The target is bacterial ferrous iron transport protein A, a small protein associated with iron uptake. The site is a patch of β-strands and adjoining loops that mixes nonpolar and basic side chains.

Target sequence: MLKTLSEAEIGKEYRVIELRGGLNFQRRITAMGLYMGAIVKIVRKAPFRGPLLVDINSSVVAVGRNIALKIFVEEV

Starting nanobody (VHH) sequence: QVQLQESGGGLVQPGGSLRLSCAASGRILSTDILSWFRQAPGKEREFVAVALGSGGSTFYADSVQGRFTVSRDDAKNTVYLQMNSLKPEDTAVYYCAIDRKTSGGYYVAYWGQGTQVTVSS

The two are predicted to dock like this:
């Protein structure tokens, strides 16, 4: 079942399978390490509408909730 | 346990600047996630900014992007929030928070007591 990164469960690993956005969006997301096929894990969802904190390649990055709605993943 | 104390709040005119400090009672760890939140009267608390671990990236709420800067000073065990171009809408109690990973692998949040910022002409 296809789900967005914002719907991902904390602590589970997911594979990025689709980035739904224009060229500038895709460049920026790929530069963060969220390229097609990347393995990611939500470490924390910052409270009060804060960003998702995502572990990618042993680094933690912040992904805004609006951006996370455009990143599609499947459980590994 | 970590105790957090914010300071630097006060009354400022629109367009002015303030720098908030958040002093930790112990060492800030390089993996700690350091955040600022705020709560205006009658509204829900909201996210403002986060500084990911030492040398890590920062992230800001849309409402403060370009005006606020979060930073950390590991030598002083202190987190800062530089607030420029302040607006009446920024009036709130500002809280700092630390999210720390435990040995059990989950995160525990520690909150400060808050400092009042009032932006009014």
């Amino acid at each position: 079942m296809l789900k967005t990164l914002s719907e991902a469960e904390i602590g589970k690993e997911y594979r990025v399978i689709e980035l739904r956005g224009g060229l500038n969006f895709q460049r920026r997301i790929t530069a963060m390490g969220l390229y097609m096929g990347a393995i990611v894990k939500i470490v924390r969802k910052a409270p009060f509408r804060g960003p998702l904190l995502v572990d990618i390649n042993s680094s933690v990055v912040a992904v805004g909730r609006n951006i996370a709605l455009k990143i599609f993943v499947e459980e590994v | 346990q970590v105790q957090l104390q914010e300071s630097g709040g006060g009354l400022v005119q629109p367009g002015g600047s303030l720098r908030l400090s958040c002093a930790a009672s112990g060492r800030i760890l390089s993996t700690d996630i350091l955040s600022w939140f705020r709560q205006a009267p009658g509204k829900e608390r909201e996210f403002v900014a986060v500084a990911l671990g030492s040398g890590g990236s920062t992230f800001y709420a849309d409402s403060v992007q370009g005006r606020f800067t979060v930073s950390r000073d590991d030598a002083k065990n202190t987190v800062y929030l530089q607030m420029n171009s302040l607006k009446p809408e920024d009036t709130a109690v500002y809280y700092c928070a630390i999210d720390r990973k435990t040995s059990g692998g989950y995160y525990v949040a520690y909150w400060g007591q808050g400092t009042q910022v009032t932006v009014s002409s």

Numbering is sequential along each chain and follows no antibody scheme. Every structure, and every gain, loss or lack of effect described here, is a computed estimate, not a measurement.

At the start, nanobody framework residues F37, R45 and W111 surround target F48, with F37 also reaching target P47. Nanobody F47 forms a backbone hydrogen bond with target F48 and rests against target G50 and P51. The CDR loops supply the remaining contacts. Each variant changes the working design, the best nanobody so far, and is compared with it.

## Variant 1: L52->I and F59->I

In CDR2, L52 contacts target L53, V60, V61 and A62, and F59 covers target P51, A62 and G64. The prediction marks this variant as probably a worse binder. No reliable pose emerges. Isoleucine is still nonpolar, so its branched shape may be the difficulty.

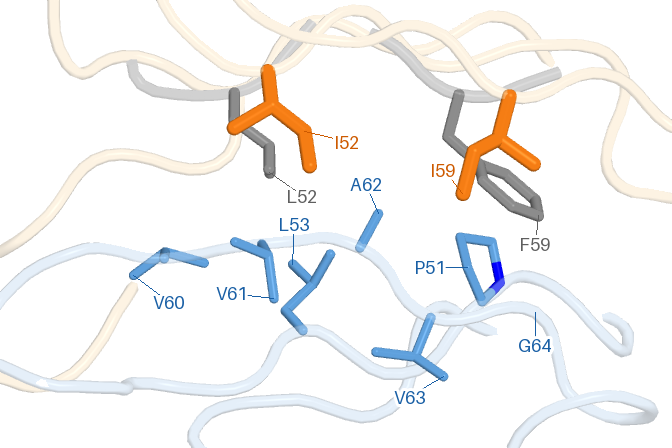
L52->I and F59->I near target P51, L53 and V60 to G64, with old side chains gray, new ones orange and target residues blue. The close-ups each come from a single predicted structure, whose polar contacts are dashed; the text goes by what most predictions agree on, which may be fewer bonds.

## Variant 2: I33->L and D99->K

I33 in CDR1 touches target L53, and D99 in CDR3 forms a salt bridge with target R44. Predicted binding worsens greatly with these changes. The placement is uncertain, but a lysine facing arginine would turn attraction into repulsion.

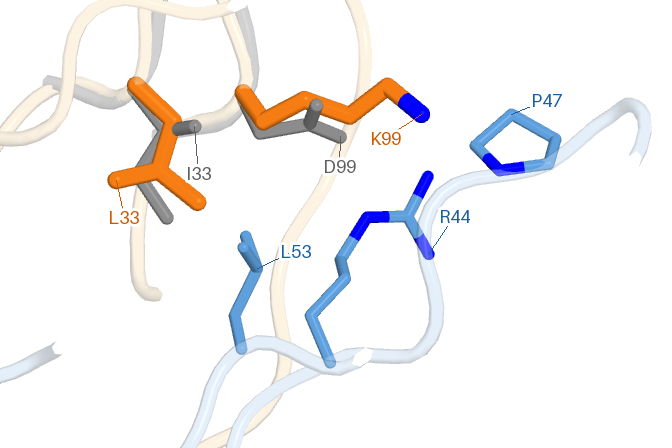
I33->L and D99->K near target R44, P47 and L53, overlaid on the earlier pose.

## Variant 3: L52->E and Y107->N

L52 lies on the target's nonpolar strands, and Y107 in CDR3 contacts target V43. In this binder, the changes reduce predicted binding. E52 keeps target V60 and V61 and hydrogen-bonds to the A62 backbone, but loses L53. N107 makes no lasting contact, and nanobody Y106 takes over target V43. The new bond may not repay placing a charge on a nonpolar surface.

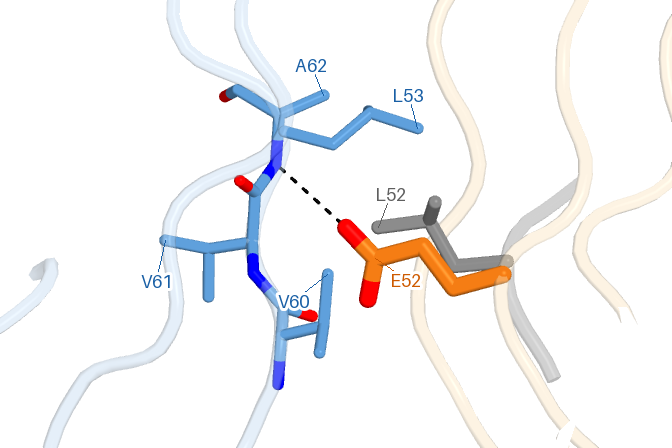
L52->E beside target L53, V60, V61 and A62.

## Variant 4: S57->L and F59->V

S57 in CDR2 has no persistent target contact, whereas F59 covers target P51, A62 and G64. As a variant of the working design, this is predicted to be a much weaker binder. Its pose is unresolved. Valine may cover too little of the patch, or leucine may crowd the loop.

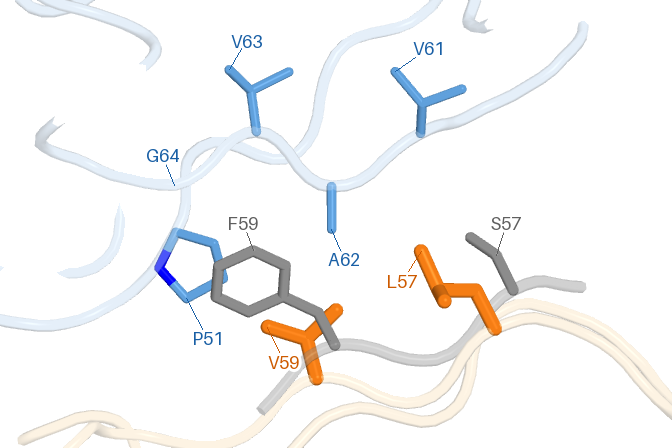
S57->L and F59->V near target P51 and V61 to G64.

## Variant 5: L52->Y and D99->E

These changes replace the leucine on target L53 and V60 to A62 and the aspartate paired with target R44. The modelled interface is plausibly less stable. E99 keeps the salt bridge, while Y52 hydrogen-bonds to target R44 and touches L53 and A62. The pose shifts, however: nanobody Y106 reaches target R44, I33 leaves target L53 and Y107 leaves target V43. The larger side chains may displace the loops.

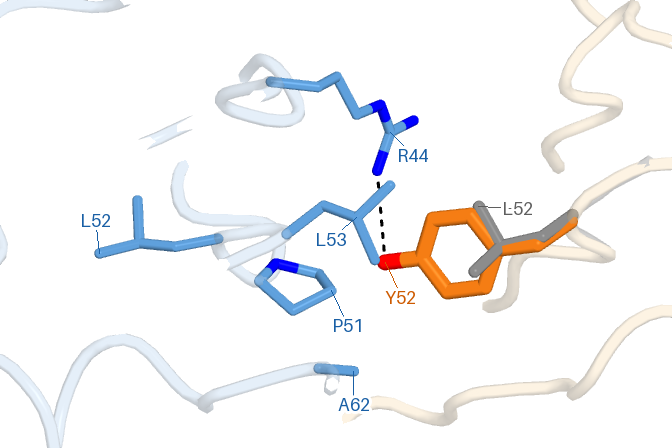
L52->Y near target R44, P51, L53 and A62, with the old binder overlaid on the new pose.

## Variant 6: D99->Y and Y107->H

D99 pairs with target R44, and Y107 rests on target V43. The variant is predicted to bind less strongly. No dependable structure is obtained, though tyrosine cannot supply a salt bridge and histidine offers less nonpolar surface.

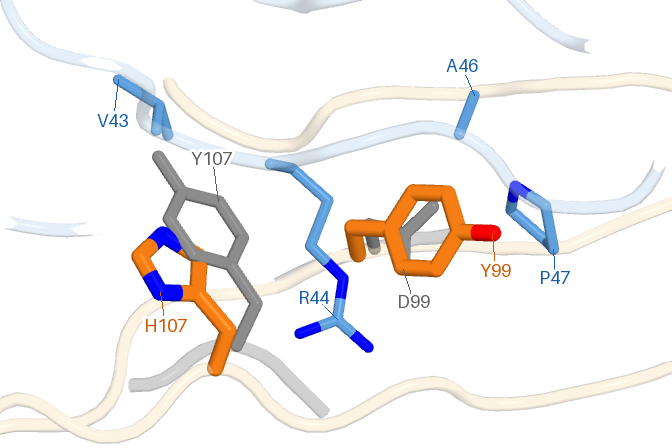
D99->Y and Y107->H near target V43, R44, A46 and P47.

## Variant 7: L52->K and F59->G

Both original side chains make nonpolar contacts around target A62. The computed outcome is probably a far worse binder. The model cannot place it reliably. Adding a charge and removing a ring likely strips much of CDR2's hydrophobic contact.

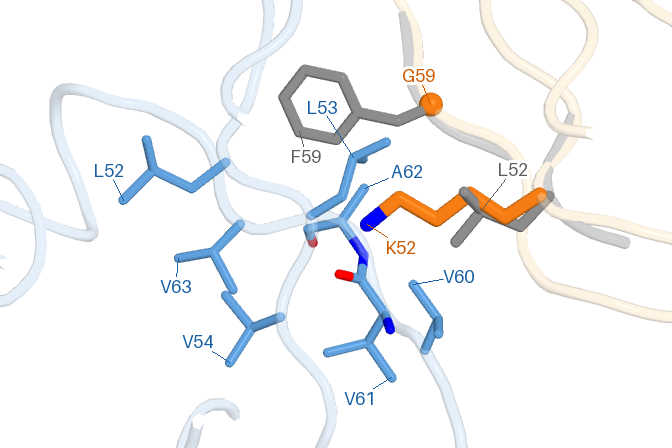
L52->K and F59->G near target L53 and V60 to V63, overlaid on the earlier pose.

## Variant 8: I33->Y and V50->K

I33 contacts target L53, and V50 in CDR2 only grazes target P51. With these changes, computed binding worsens sharply. No clear pose results. Both replacements are larger and more polar, and may not fit this nonpolar region.

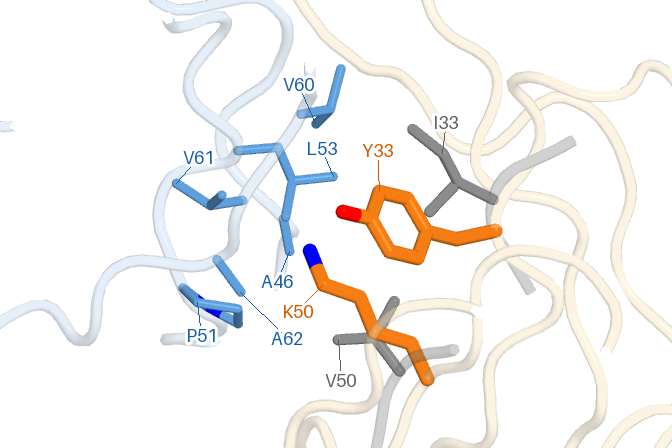
I33->Y and V50->K near target P51, L53 and V60 to A62, overlaid on the earlier pose.

## Variant 9: V50->W and D99->S

V50 sits at the edge of target P51, and D99 pairs with target R44. The changes are expected to reduce binding greatly. The arrangement is uncertain, but serine forfeits the charge pair and tryptophan may lack room.

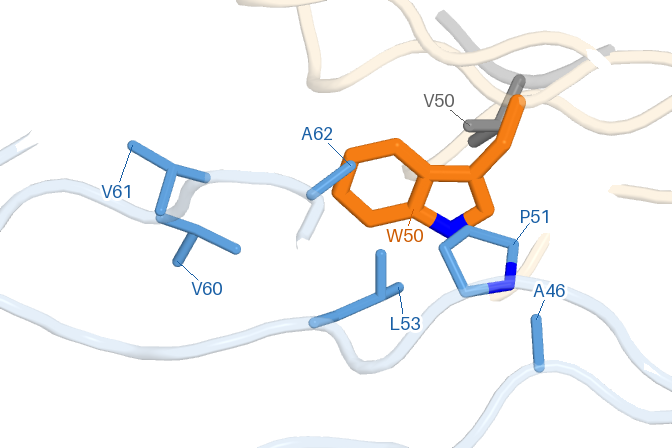
V50->W near target A46, P51, L53 and V60 to A62, overlaid on the earlier pose.

## Variant 10: L52->M and D99->N

L52 contacts the target strands around V60, and D99 contacts target R44. This variant is a much weaker predicted binder than the working design. It has no trustworthy pose. Both changes roughly preserve size, so the lost charge or leucine's particular shape may matter.

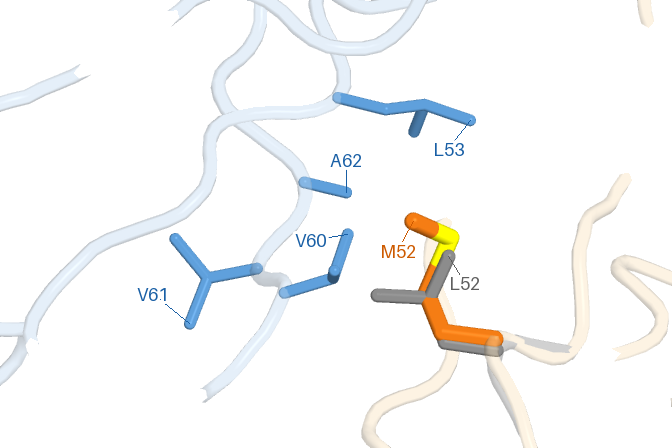
L52->M beside target L53 and V60 to A62, overlaid on the earlier pose.

## Variant 11: T31->S and S57->R

Neither T31 in CDR1 nor S57 in CDR2 touches the target consistently. The predicted interface is far less stable. The pose is undetermined, and the known contacts do not explain the loss.

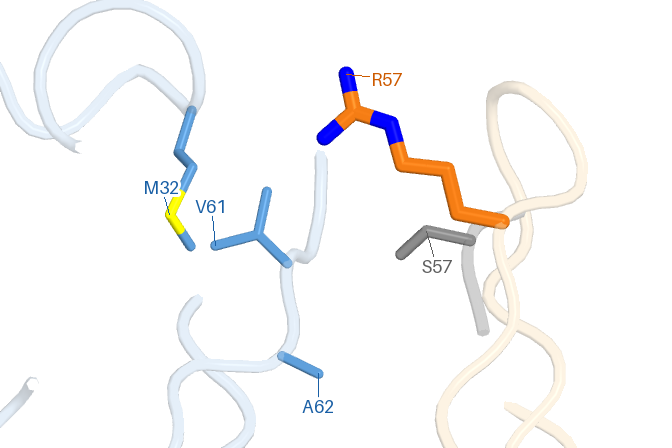
S57->R near target M32, V61 and A62.

## Variant 12: L52->E and Y107->T

L52 lies against target L53 and V60 to A62, and Y107 against target V43. The variant is expected to bind much less strongly. No reliable pose is found. It differs from variant 3 only at position 107, suggesting that threonine is tolerated less well than asparagine alongside E52.

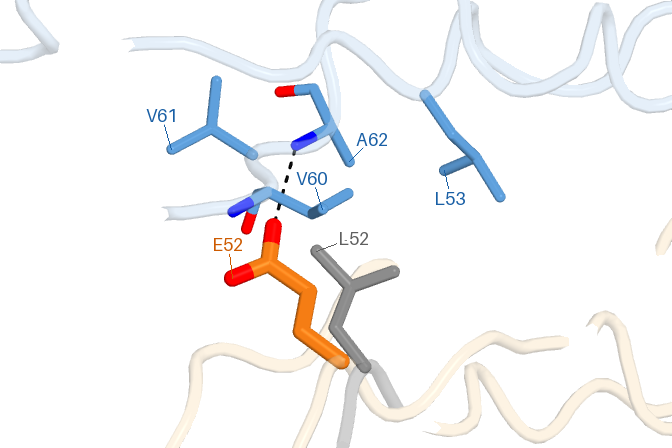
L52->E beside target L53, V60, V61 and A62.

## Variant 13: F59->W and D99->W

F59 covers target P51, A62 and G64, and D99 pairs with target R44. The prediction for this pair is probably a worse binder. Its placement is unclear. Position 59 stays aromatic but may now be too bulky, and position 99 loses its charge.

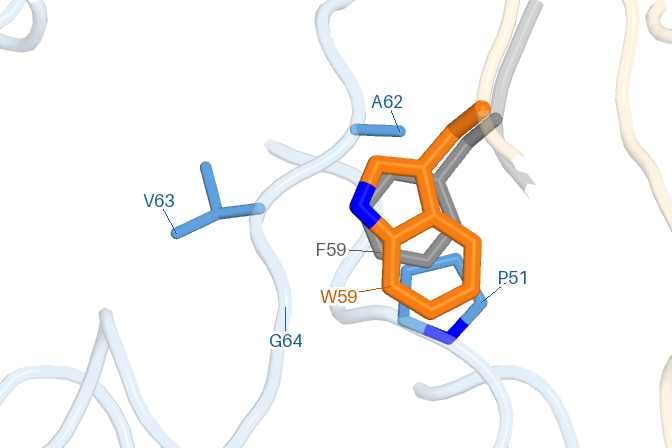
F59->W beside target P51 and A62 to G64.

## Variant 14: S57->R and D99->W

S57 has no stable contact, while D99 bridges to target R44. Predicted binding worsens greatly, and no pose is well supported. W99 cannot form the salt bridge, but variant 13 also carries it and loses less, so R57 may add a penalty.

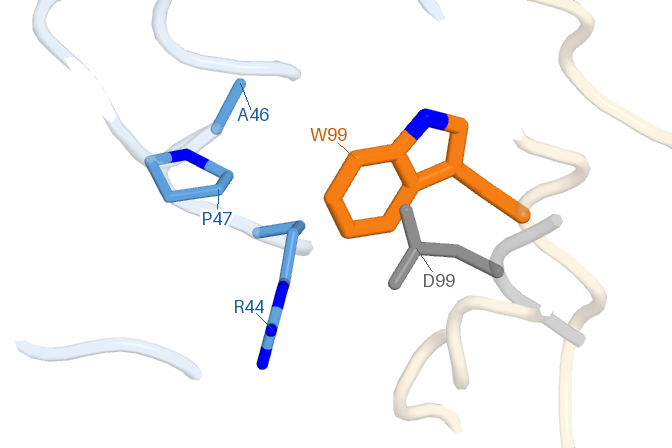
D99->W near target R44, A46 and P47.

## Variant 15: F59->Y and G105->L

F59 covers target P51, A62 and G64, and G105 in CDR3 has no lasting contact. In this binder, the changes boost predicted binding. Y59 keeps the same partners, and L105 reaches target I10, G11 and V43. Nanobody Y106 now contacts target V43 and R44 and forms a backbone hydrogen bond with V43, while Y107 lets go. Added nonpolar contact and a better seated CDR3 plausibly explain the gain, although neither change is tested alone. Both enter the working design.

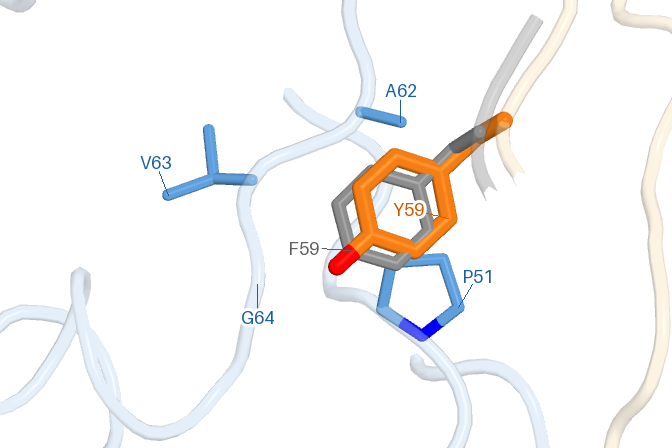
F59->Y beside target P51 and A62 to G64.

## Variant 16: Y59->G and Y106->N

Y59 covers target P51, A62 and G64, and Y106 holds target V43 and R44. Relative to the new working design, this is a much weaker predicted binder. The pose shifts, G59 merely brushes target A62, and N106 has no persistent contact. Even the backbone bond disappears, suggesting that the rings help position the main chain.

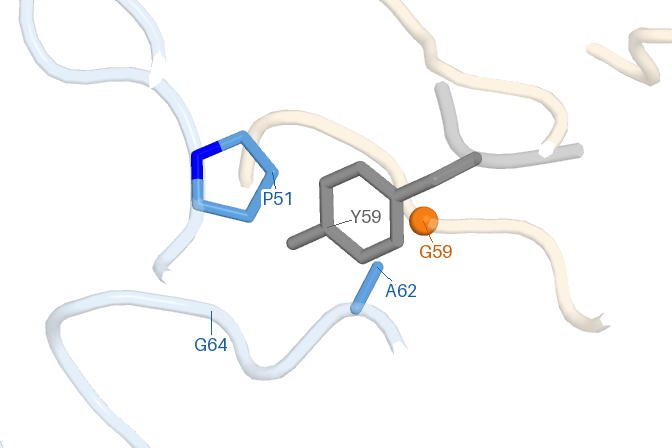
Y59->G beside target P51, A62 and G64.

## Variant 17: Y59->R and L105->W

Y59 rests on the patch around target P51, and L105 on target I10, G11 and V43. The modelled interface is plausibly far less stable. No dependable pose emerges. Arginine may suit the nonpolar patch poorly, and tryptophan may overfill leucine's place.

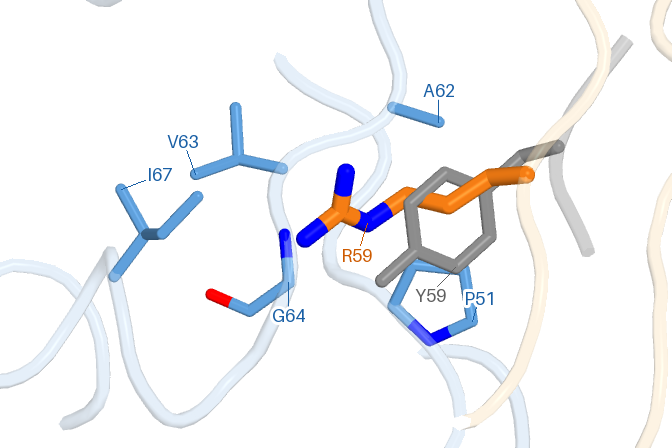
Y59->R near target P51, A62 to G64 and I67.

## Variant 18: S57->G and G104->E

S57 makes no steady contact, and G104 in CDR3 only skims target V43. The variant is predicted to bind more strongly. E104 forms a salt bridge with target K41, G57 stays out of contact, and nanobody L52 loses target L53. The new charge pair is the likeliest reason, though glycine could also ease the CDR2 turn. Both changes are carried forward.

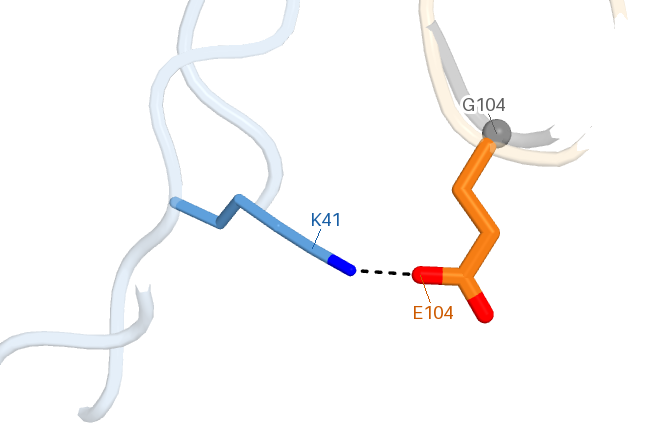
G104->E beside target K41.

## Variant 19: I33->N and Y59->G

I33 contacts target L53, and Y59 covers target P51, A62 and G64. The computed outcome is probably a far worse binder. N33 and G59 retain only marginal contact with target L53 and A62, respectively. Nanobody L52 regains target L53 and Y107 reaches target R44, but L105 loses target I10, and Y106 loses target V43 and its backbone bond. Removing nonpolar contacts in CDR1 and CDR2 seems to loosen CDR3 too.

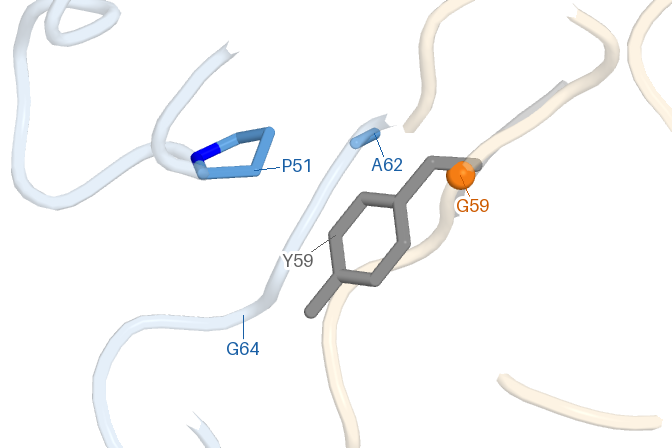
Y59->G beside target P51, A62 and G64.

## The resulting design

The best design overall is variant 18, which carries S57->G, F59->Y, G104->E and G105->L. It is predicted to bind far better than the starting nanobody, and its interface is modelled with moderate confidence.

Final sequence: QVQLQESGGGLVQPGGSLRLSCAASGRILSTDILSWFRQAPGKEREFVAVALGSGGGTYYADSVQGRFTVSRDDAKNTVYLQMNSLKPEDTAVYYCAIDRKTSELYYVAYWGQGTQVTVSS

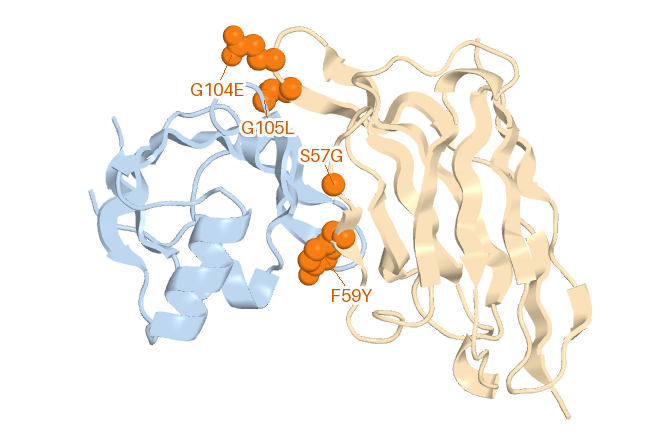
The final complex, with the target pale blue, the binder pale orange and side chains that differ from the start as orange spheres.

## What the target wants from a binder

Because the changes come in pairs, preferences at single positions are inferences. The predictions favor nonpolar coverage of the target's strands and loops: I33 on target L53, L52 on target V60 and V61, and a tyrosine or phenylalanine at 59 over target P51, A62 and G64. In CDR3 they favor leucine at 105 against target I10, G11 and V43, and tyrosine at 106 along target V43 and R44. Acidic side chains suit the basic residues, with D99 facing target R44 and E104 facing target K41. Framework residues F37, R45, F47 and W111 hold the loop around target F48 in both the starting and final models, but are never varied.

The predictions disfavor variants that replace I33, L52 or D99, even conservatively, that remove the ring at 59 or 106, or that put a large side chain at 50 or 57 or a tryptophan at 59 or 105. What they favor is keeping the existing contacts while nearby CDR3 glycines gain side chains that complement the target surface.